# Single substitutions in a nanobody against a Corynebacterium TetR-family transcriptional regulator

Target, the TetR-family regulator: MTNTETPVRGQRPKRRAATEEKIVRSVLKLAREKGFPAVTIDAVVADSGVAKTTIYRRYNDRIDMLIDALRRVTLEIPTEYPTTQKGFEQYLASVQDHLENKIGIRLIGATVSSSDEFIGEWRERVVSELLDGFARYYRKGVEVGSFSPDVNGGVIATMVVGSVVMRTAFDLRDKKAHARAMAEMLWPIVASAKSKGAIE

Starting binder, a nanobody (VHH) of 119 residues: QVQLQESGGGLVQPGGSLRLSCAASGFTFSFYEYSWVRQAPGEGREWVSTISDLDGSTYYADSVKGRFTIARDNVKNTLYLLMDSLKSDDTAVYYCARSNIFSRRGDYWGQGTQVTVSS

Structure prediction before any mutation:
């Protein structure tokens, strides 16, 4: 009966939480604007104004700093779209917009090639969140009879993400035209027999 | 809400057969991968079988291969485990689990159904 937890008691500096937020905000900004390789300790110092010694007091290295920031990124796409072909187009446009603005296409591309275990786990989580959101939207259409209940949502999700990345990487066509093209290509797969017969 | 509900368990003699069902609701059934996992009294959970949503491929633990068959019906939103040639070692609570194909970690589990193989 001598197992005692040694309490760590002391004032928790509010500056530590505020300083970490500055670092995290800068890391995510740099990653989204310039990509993963641009996120260096020196770049964060220049962008955030937080001293290098202060960053190293909190993080062991660049990777540790990046890991902490990436843990805070989530992908929550609104699902309040009609389950028609036009509504599906609007949903896909929203997916495209969120991938670009919440994650960043350069960051997505960089994580695809990474062999780092944490980056791999983060990538899996983000894409899983996308699939889960798509599943919620899609279920609304199944319930009302607009969408076929027997489709491969995982493959569709990978096709959409890959298509969005490639559009940006090669400047193929504007975002609205691209979302429409994706919706047109996928509609025969996702639409129920009822929806195909009714034709939008 | 996401719900998974197992049924079809019961008491059966060695050599007998059972069909377990897992009814799913609250999500798009066809978007996910499904597994059966079992837990014998006083033991950890043991993976039994998985059916992929990519191509419908099925996978089995060595202990059940050739005796158990996993299947799913995306129209009825139901996962099945057909169990033949049951042995006393198959006695356990059987859970169905949903996983996202990108992570293959179970994110939702049912309450379980008891299978007892006893002479």
């Amino acid at each position: 009966m001598t197992n005692t937890e040694t309490p760590v008691r002391g004032q928790r500096p509010k500056r530590r939480a505020a300083t970490e937020e500055k670092i995290v905000r800068s890391v995510l900004k740099l990653a989204r604007e310039k990509g993963f390789p641009a996120v260096t300790i020196d770049a964060v110092v220049a962008d955030s104004g937080v001293a290098k010694t202060t960053i190293y007091r909190r993080y062991n290295d660049r990777i540790d700093m990046l890991i902490d920031a990436l843990r805070r990124v989530t992908l929550e796409i609104p699902t309040e779209y009609p389950t028609t072909q036009k509504g599906f187009e609007q949903y896909l446009a929203s997916v495209q917009d969120h991938l670009e603005n919440k994650i960043g296409i350069r960051l997505i591309g960089a994580t695809v090639s990474s062999s780092d275990e944490f980056i791999g786990e983060w990538r899996e989580r983000v894409v899983s969140e996308l699939l889960d959101g798509f599943a919620r939207y899609y279920r609304k259409g199944v319930e009302v009879g607009s969408f076929s209940p027997d489709v491969n949502g995982g493959v569709i999700a990978t096709m959409v993400v890959g298509s969005v990345v490639m559009r940006t990487a090669f400047d193929l066509r504007d975002k609205k035209a691209h979302a429409r093209a994706m919706a047109e290509m996928l509609w025969p797969i996702v639409a129920s027999a009822k929806s195909k017969g009714a034709i939008e | 809400q996401v719900q998974l509900q197992e049924s079809g368990g019961g008491l059966v003699q060695p050599g007998g057969s059972l069909r377990l069902s897992c009814a799913a609701s609250g999500f798009t059934f066809s978007f996910y991968e499904y597994s059966w996992v079992r837990q014998a009294p006083g033991e950890g959970r043991e993976w039994v079988s998985t059916i992929s949503d990519l191509d419908g491929s099925t996978y089995y633990a060595d202990s059940v291969k050739g005796r158990f068959t996993i299947a799913r019906d995306n129209v009825k939103n139901t996962l099945y485990l057909l169990m033949d040639s049951l042995k006393s070692d198959d006695t356990a609570v059987y859970y169905c689990a949903r996983s996202n194909i990108f992570s293959r970690r179970g994110d939702y589990w049912g309450q379980g159904t008891q299978v007892t193989v006893s002479s």

The site on the target comprises a helical stretch from Glu124 to Arg139, a loop from Pro149 to Asn152, and the following helix from Gly153 to Thr158. It combines nonpolar surface, including Leu131, Phe134 and Ala135, with acidic side chains and accessible backbone groups. The binder meets it with all three complementarity-determining regions (CDRs) and the framework residue Asn74.

All structures and all shifts in binding described here are computed, and none has been checked by experiment. Residues are numbered sequentially along each chain, without an antibody numbering scheme. Each design is compared with its parent sequence, the best design up to that point.

## 1. Tryptophan in place of Asp53

In the starting binder, Asp53 of CDR2 hydrogen bonds to target Asn152 through its backbone. With tryptophan here, predicted affinity rises, and the substitution enters the parent sequence.

The backbone bond persists, and the indole lies against target Gly154 and Val155. Covering this nonpolar patch, to which a carboxylate is poorly suited, probably accounts for the gain. In CDR3, Arg104 gains a salt bridge to target Glu124, while Asn100 and Phe102 add contacts with Leu131 and Ser128, respectively. In CDR1, Thr28 loses contact with target Tyr138, and Phe31 with Leu131.

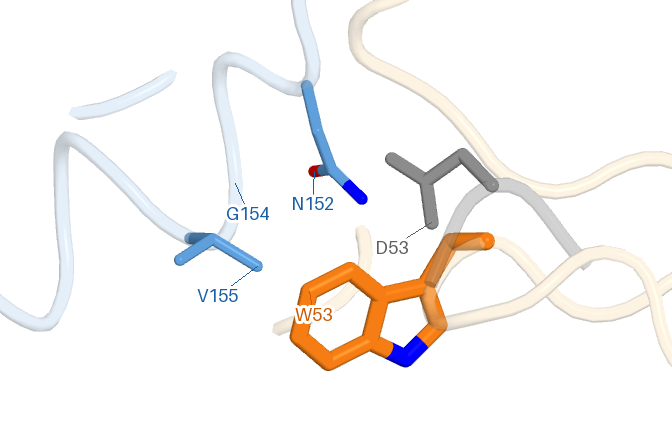
Tryptophan (orange) in place of Asp53 (gray), with target Asn152, Gly154 and Val155 (blue). These views use one predicted model apiece and draw its polar contacts as dashes; the text follows the consensus of the predictions, so the two can differ.

## 2. Arginine in place of Tyr32

Tyr32 of CDR1 rests against target Leu131 and Ala135 and hydrogen bonds to Asp132. The arginine design scores far below the parent sequence and is set aside.

No reliable binding mode is predicted, so its contacts are unknown. Although arginine could in principle pair with Asp132, its flexible, charged chain probably cannot replace a ring that both covers nonpolar surface and positions a hydroxyl.

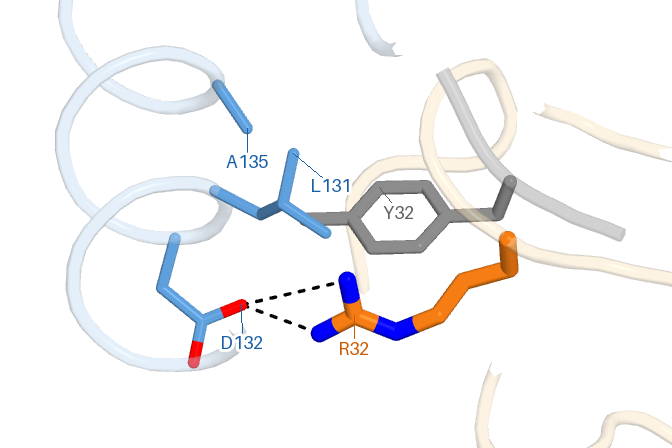
Arginine in place of Tyr32, with target Leu131, Asp132 and Ala135.

## 3. Phenylalanine in place of Thr28

Thr28, also in CDR1, hydrogen bonds to the target backbone at Ala135 and Arg139. Predicted affinity is lower with phenylalanine, and the parent sequence is unchanged.

The ring reaches target Tyr138, Arg139, Val142 and Pro149, and binder Phe31 regains contact with Leu131. However, the threonine's hydrogen bonds disappear, as do those from binder Ser30 to the Pro149 backbone, Asn74 to Asp150, and Asn100 to the Ser128 backbone. Accommodating the ring may shift the binder enough to disturb these bonds.

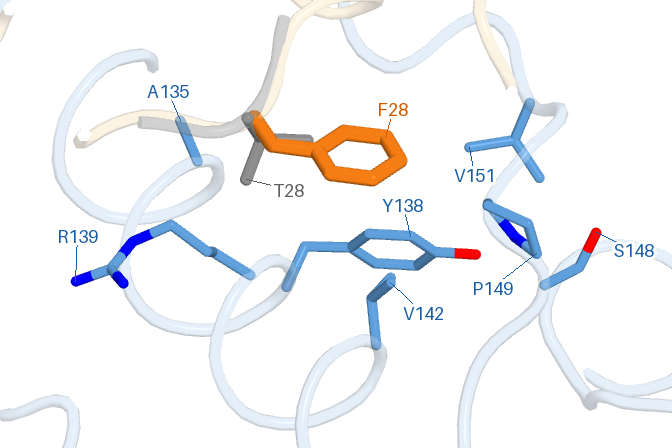
Phenylalanine in place of Thr28, with target residues including Tyr138, Arg139, Val142 and Pro149.

## 4. Tyrosine in place of Gly106

Gly106 lies in CDR3 and has no persistent contact with the target. Tyrosine leaves predicted affinity about the same and is not carried forward.

The new ring also finds no lasting partner, although binder Trp53 adds a contact with target Asn152. The position seems too remote from the target for a side chain to contribute.

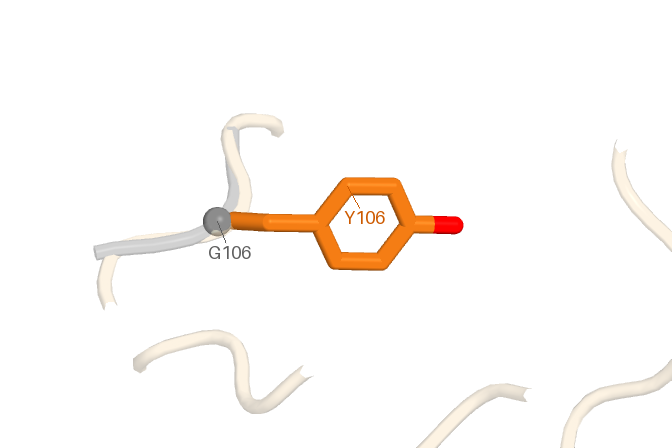
Tyrosine in place of Gly106, with no target residue near enough to be drawn.

## 5. Asparagine in place of Ile101

Ile101 of CDR3 sits against target Leu131 and Gly154. The asparagine design scores about level with the parent sequence, which is retained.

Asparagine only grazes those residues, and binder Asn100 loses its packing against Ser128 and Leu131 and its bond to the Ser128 backbone. Meanwhile, binder Thr28 and Phe31 regain contact with Tyr138 and Leu131, respectively. These changes may offset one another, or the isoleucine contacts may contribute little.

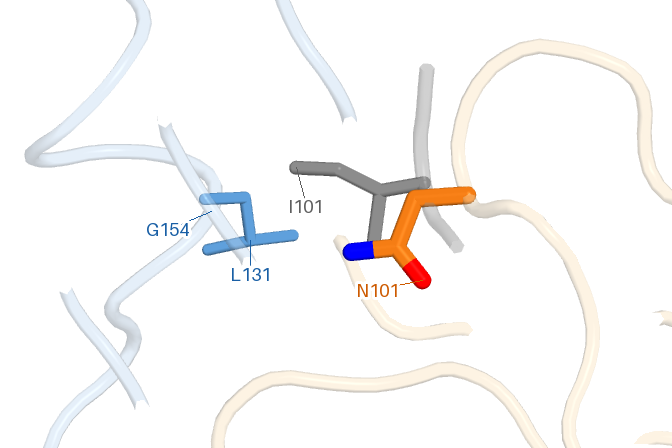
Asparagine in place of Ile101, with target Leu131 and Gly154.

## 6. Valine in place of Arg98

Arg98, at the base of CDR3, makes only marginal contact with target Asp132. Predicted affinity falls with valine, so arginine stays.

Valine has no stable contact with the target. Binder Thr28 and Phe31 recover their contacts with Tyr138 and Leu131, and binder Asp107 is no longer near the like-charged Asp132, so the contacts do not explain the decline. Arginine may balance the local negative charge or support the shape of CDR3.

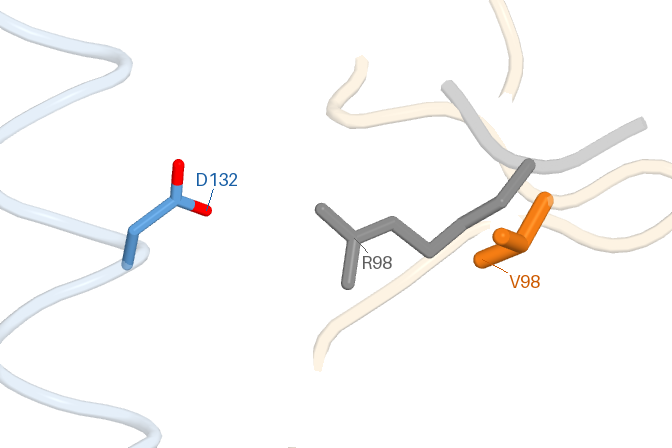
Valine in place of Arg98, with target Asp132.

## 7. Threonine in place of Asn100

Asn100 of CDR3 hydrogen bonds to the backbone and side chain of target Ser128 and to Asp132, while lying against Ser128 and Leu131. With threonine, predicted affinity is far lower, and the substitution is dropped.

The binder cannot be placed on the target with confidence. Threonine is polar, but its short, branched side chain probably cannot span the partners that the amide links.

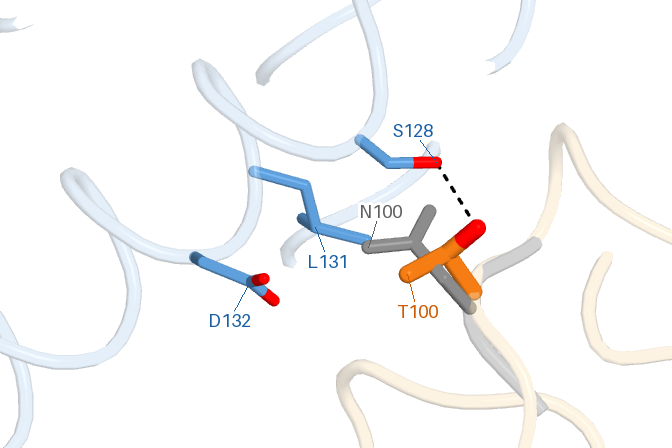
Threonine in place of Asn100, with target Ser128, Leu131 and Asp132.

## 8. Asparagine in place of Phe31

Phe31 of CDR1 sits between the target helices, touching Phe134, Ala135, Tyr138 and Gly153. Predicted affinity falls sharply with asparagine, and the parent sequence keeps phenylalanine.

The modelled complex is too uncertain to assign contacts. A small amide would probably leave this largely nonpolar recess underfilled and be costly to remove from water.

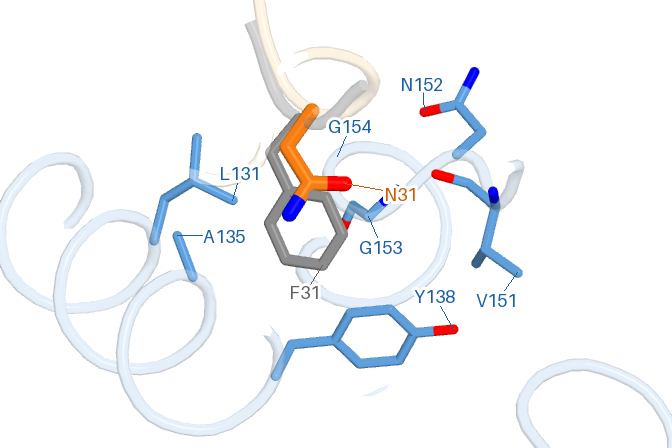
Asparagine in place of Phe31, overlaid on the parent's pose, with target residues including Ala135, Tyr138 and Gly153.

## 9. Isoleucine in place of Phe31

This substitution puts an aliphatic side chain where the binder's ring meets target Phe134, Ala135, Tyr138 and Gly153. The design scores far below the parent sequence and is not kept.

It yields no dependable pose. Hydrophobicity alone appears insufficient, perhaps because isoleucine branches close to the backbone and lacks the reach and flat face of the ring.

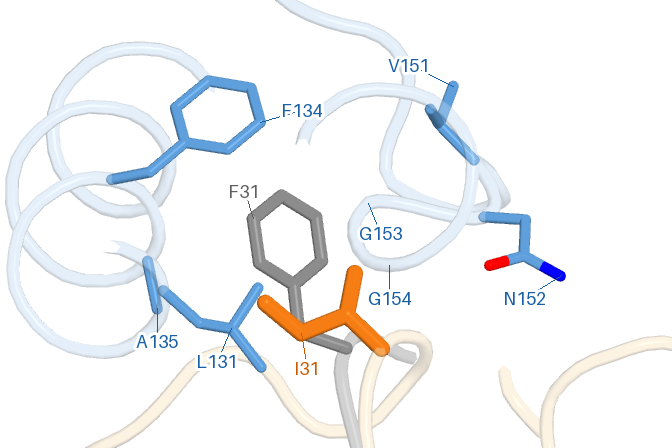
Isoleucine in place of Phe31, overlaid on the parent's pose, with target residues including Phe134, Ala135 and Gly153.

## 10. Leucine in place of Phe102

Phe102 of CDR3 contacts target Val127, Ser128 and Leu131 on one helix and Ala157 and Thr158 on the other. Predicted affinity is much lower with leucine, so phenylalanine remains.

The binder's placement becomes uncertain. Leucine preserves the nonpolar character but may be too small to bridge the helices as the ring does.

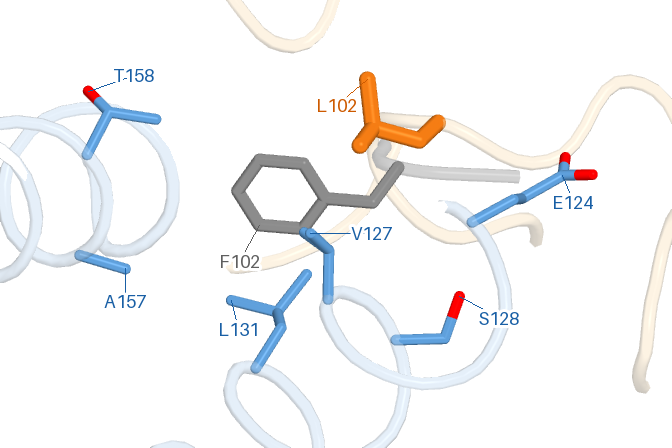
Leucine in place of Phe102, with target residues including Val127, Leu131, Ala157 and Thr158.

## 11. Glutamine in place of Phe31

Glutamine offers a longer amide than asparagine at the CDR1 position facing target Phe134, Ala135, Tyr138 and Gly153. Predicted affinity falls steeply, and the parent sequence stands.

No trustworthy complex emerges. Together with the asparagine and isoleucine designs, this suggests that neither length nor nonpolar character can stand in for the aromatic ring.

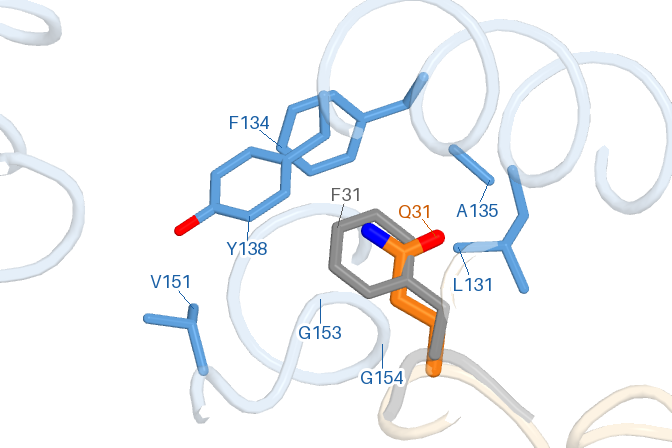
Glutamine in place of Phe31, overlaid on the parent's pose, with target residues including Phe134, Ala135, Tyr138 and Gly153.

## 12. Aspartate in place of Asn100

Aspartate has nearly the shape of binder Asn100, whose amide links target Ser128 and Asp132. The design scores below the parent sequence and is set aside.

Aspartate keeps a hydrogen bond to the Ser128 side chain, but loses those to its backbone and to Asp132, which now faces a like charge. Binder Arg104 also loses its salt bridge to Glu124. An added contact from binder Trp53 to Asn152 and the separation of binder Asp107 from Asp132 do not compensate. The likely cause is the exchange of a hydrogen bond donor for a negative charge beside an acidic residue.

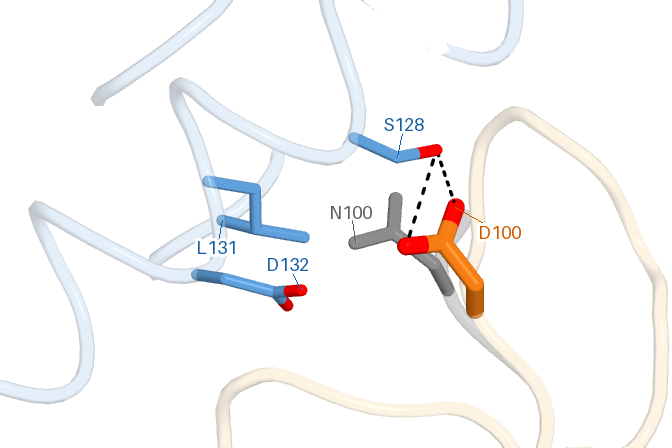
Aspartate in place of Asn100, with target Ser128, Leu131 and Asp132.

## 13. Phenylalanine in place of Asn100

Here a ring replaces the CDR3 amide that touches target Leu131 and bonds to Ser128 and Asp132. Predicted affinity is far lower, and asparagine is retained.

The prediction gives no credible arrangement of the chains. Phenylalanine cannot supply the side-chain hydrogen bonds and probably crowds this polar spot.

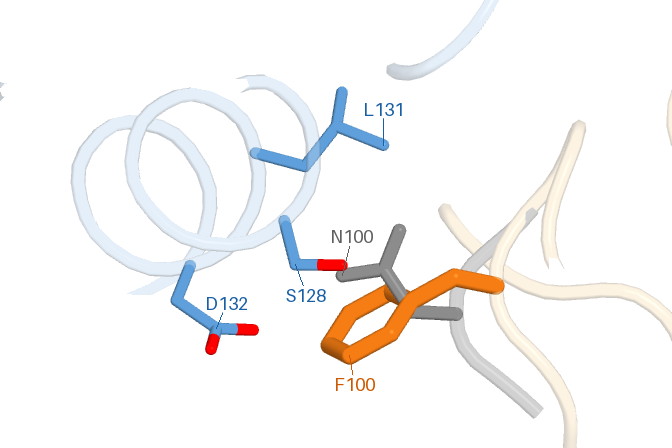
Phenylalanine in place of Asn100, with target Ser128, Leu131 and Asp132.

## 14. Arginine in place of Thr28

A long, cationic side chain replaces the CDR1 threonine that bonds to the backbone of target Ala135 and Arg139. This design scores far below the parent sequence and is dropped.

Its contacts cannot be reliably assigned. As with phenylalanine, size may be the difficulty, here possibly compounded by repulsion from target Arg139.

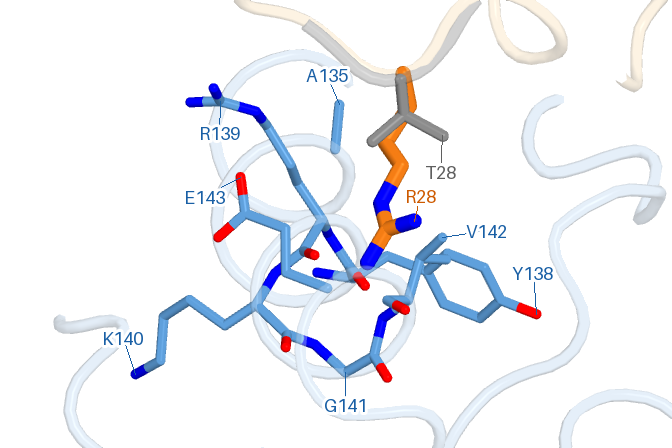
Arginine in place of Thr28, overlaid on the parent's pose, with target residues including Ala135, Tyr138, Arg139 and Val142.

## 15. Glycine in place of Asn100

Glycine removes the CDR3 side chain that engages target Ser128, Leu131 and Asp132. Predicted affinity falls a long way, leaving the parent sequence as it is.

No well-defined pose is obtained. Glycine forfeits the amide's bonds and may also loosen the loop. Every replacement tried here scores below asparagine, with the similarly shaped aspartate losing least, which suggests that both geometry and hydrogen bond donation matter.

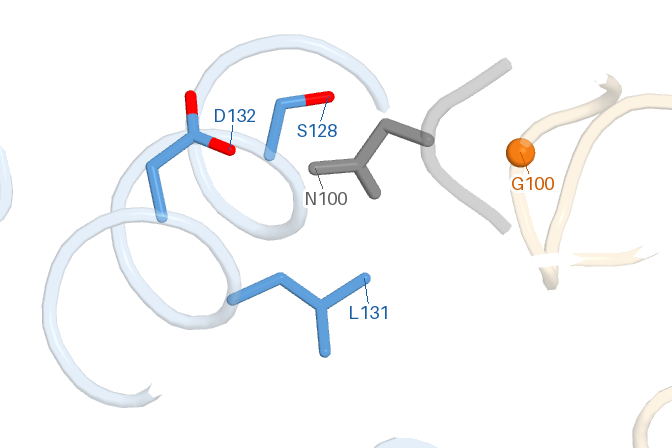
Glycine in place of Asn100, with target Ser128, Leu131 and Asp132.

## 16. Valine in place of Thr28

Valine has a methyl group where binder Thr28 has the hydroxyl that bonds to the backbone of target Ala135 and Arg139. Predicted affinity is higher, and Val28 joins Trp53 in the parent sequence.

Valine gives up those bonds and nestles against target Tyr138 and Arg139, with no contact changes elsewhere. Given the phenylalanine and arginine results, the position seems to favor a compact side chain. Nonpolar packing may be worth more here than the bonds of a hydroxyl that must first shed water.

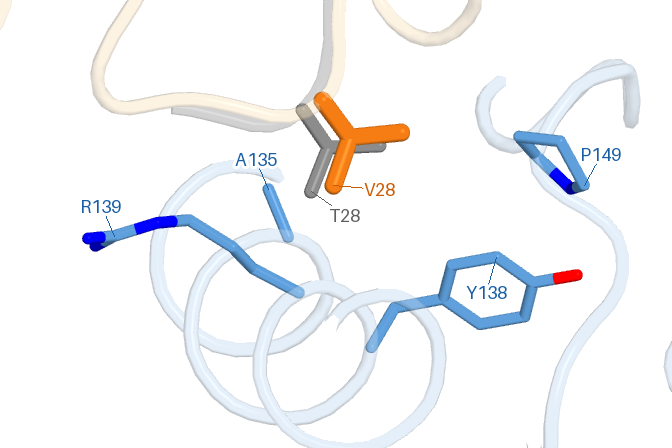
Valine in place of Thr28, with target Ala135, Tyr138, Arg139 and Pro149.

## 17. Phenylalanine in place of Tyr32

In the current parent sequence, Tyr32 touches target Ala135 and hydrogen bonds to Asp132. With phenylalanine, predicted affinity falls, so tyrosine stays.

The ring still meets Ala135, and only the bond to Asp132 is lost, which points to a useful role for the hydroxyl. The larger decline with arginine suggests that the ring contributes too.

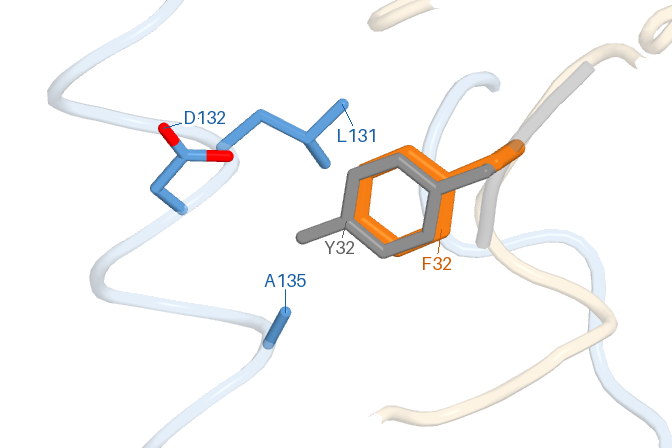
Phenylalanine in place of Tyr32, with target Leu131, Asp132 and Ala135.

## 18. Proline in place of Ile101

Proline introduces a cyclic residue into CDR3 where Ile101 touches target Leu131 and Gly154. The design scores above the parent sequence, and the substitution is kept.

Proline retains only the Leu131 contact, while binder Phe102 now reaches Gly154 and binder Phe31 regains Leu131. Since asparagine here makes little difference, the benefit may come from proline's restricted backbone, which could hold the neighboring Asn100 and Phe102 in a suitable conformation.

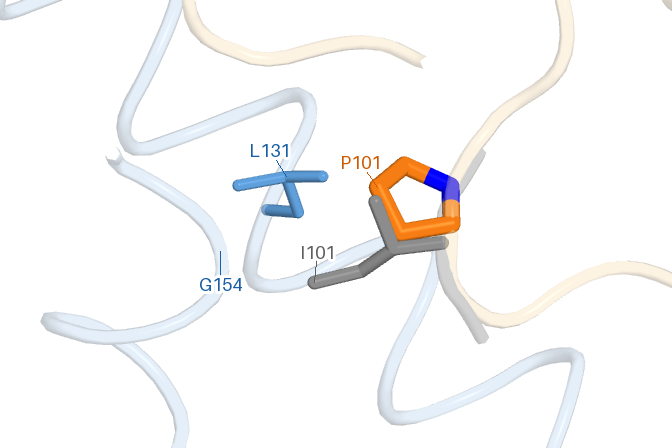
Proline in place of Ile101, with target Leu131 and Gly154.

## The highest-ranked design

The best design of the series carries Val28, Trp53 and Pro101. Its predicted affinity is far higher than that of the starting binder, and its interface is modelled with moderate confidence.

Final sequence: QVQLQESGGGLVQPGGSLRLSCAASGFVFSFYEYSWVRQAPGEGREWVSTISWLDGSTYYADSVKGRFTIARDNVKNTLYLLMDSLKSDDTAVYYCARSNPFSRRGDYWGQGTQVTVSS

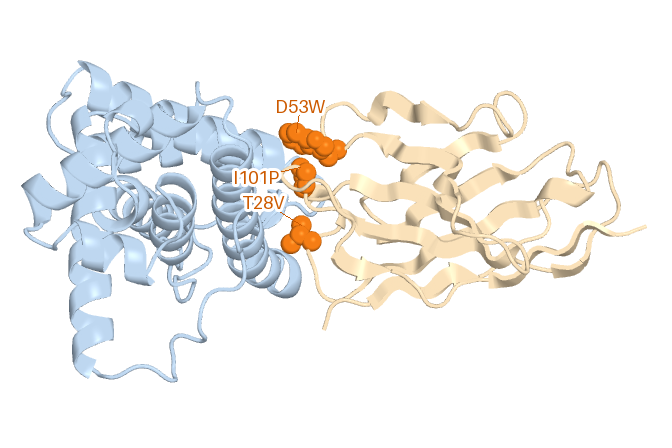
The whole final complex, with the target in pale blue, the binder in pale orange, and the substituted Val28, Trp53 and Pro101 side chains as orange spheres.

## What the predictions favor at this site

The predictions favor phenylalanine at binder positions 31 and 102, covering the nonpolar surface between the target helices. Beside these rings, they favor precisely placed hydrogen bond donors: Asn100 for target Ser128 and Asp132, and Tyr32 for Asp132. Around this core, predicted affinity benefits from a compact nonpolar residue at 28, tryptophan at 53 over target Gly154 and Val155, proline at 101, and retention of Arg98. Binder Ser30, Leu54 and Asn74 bond to the target loop and Arg104 pairs with Glu124, although no substitution tests their importance.

The changes to avoid, according to the predictions, are smaller or polar replacements for the phenylalanines, bulky residues at 28, loss of the ring or hydroxyl at 32, and loss of the amide at 100, including its exchange for a negative charge beside target Asp132.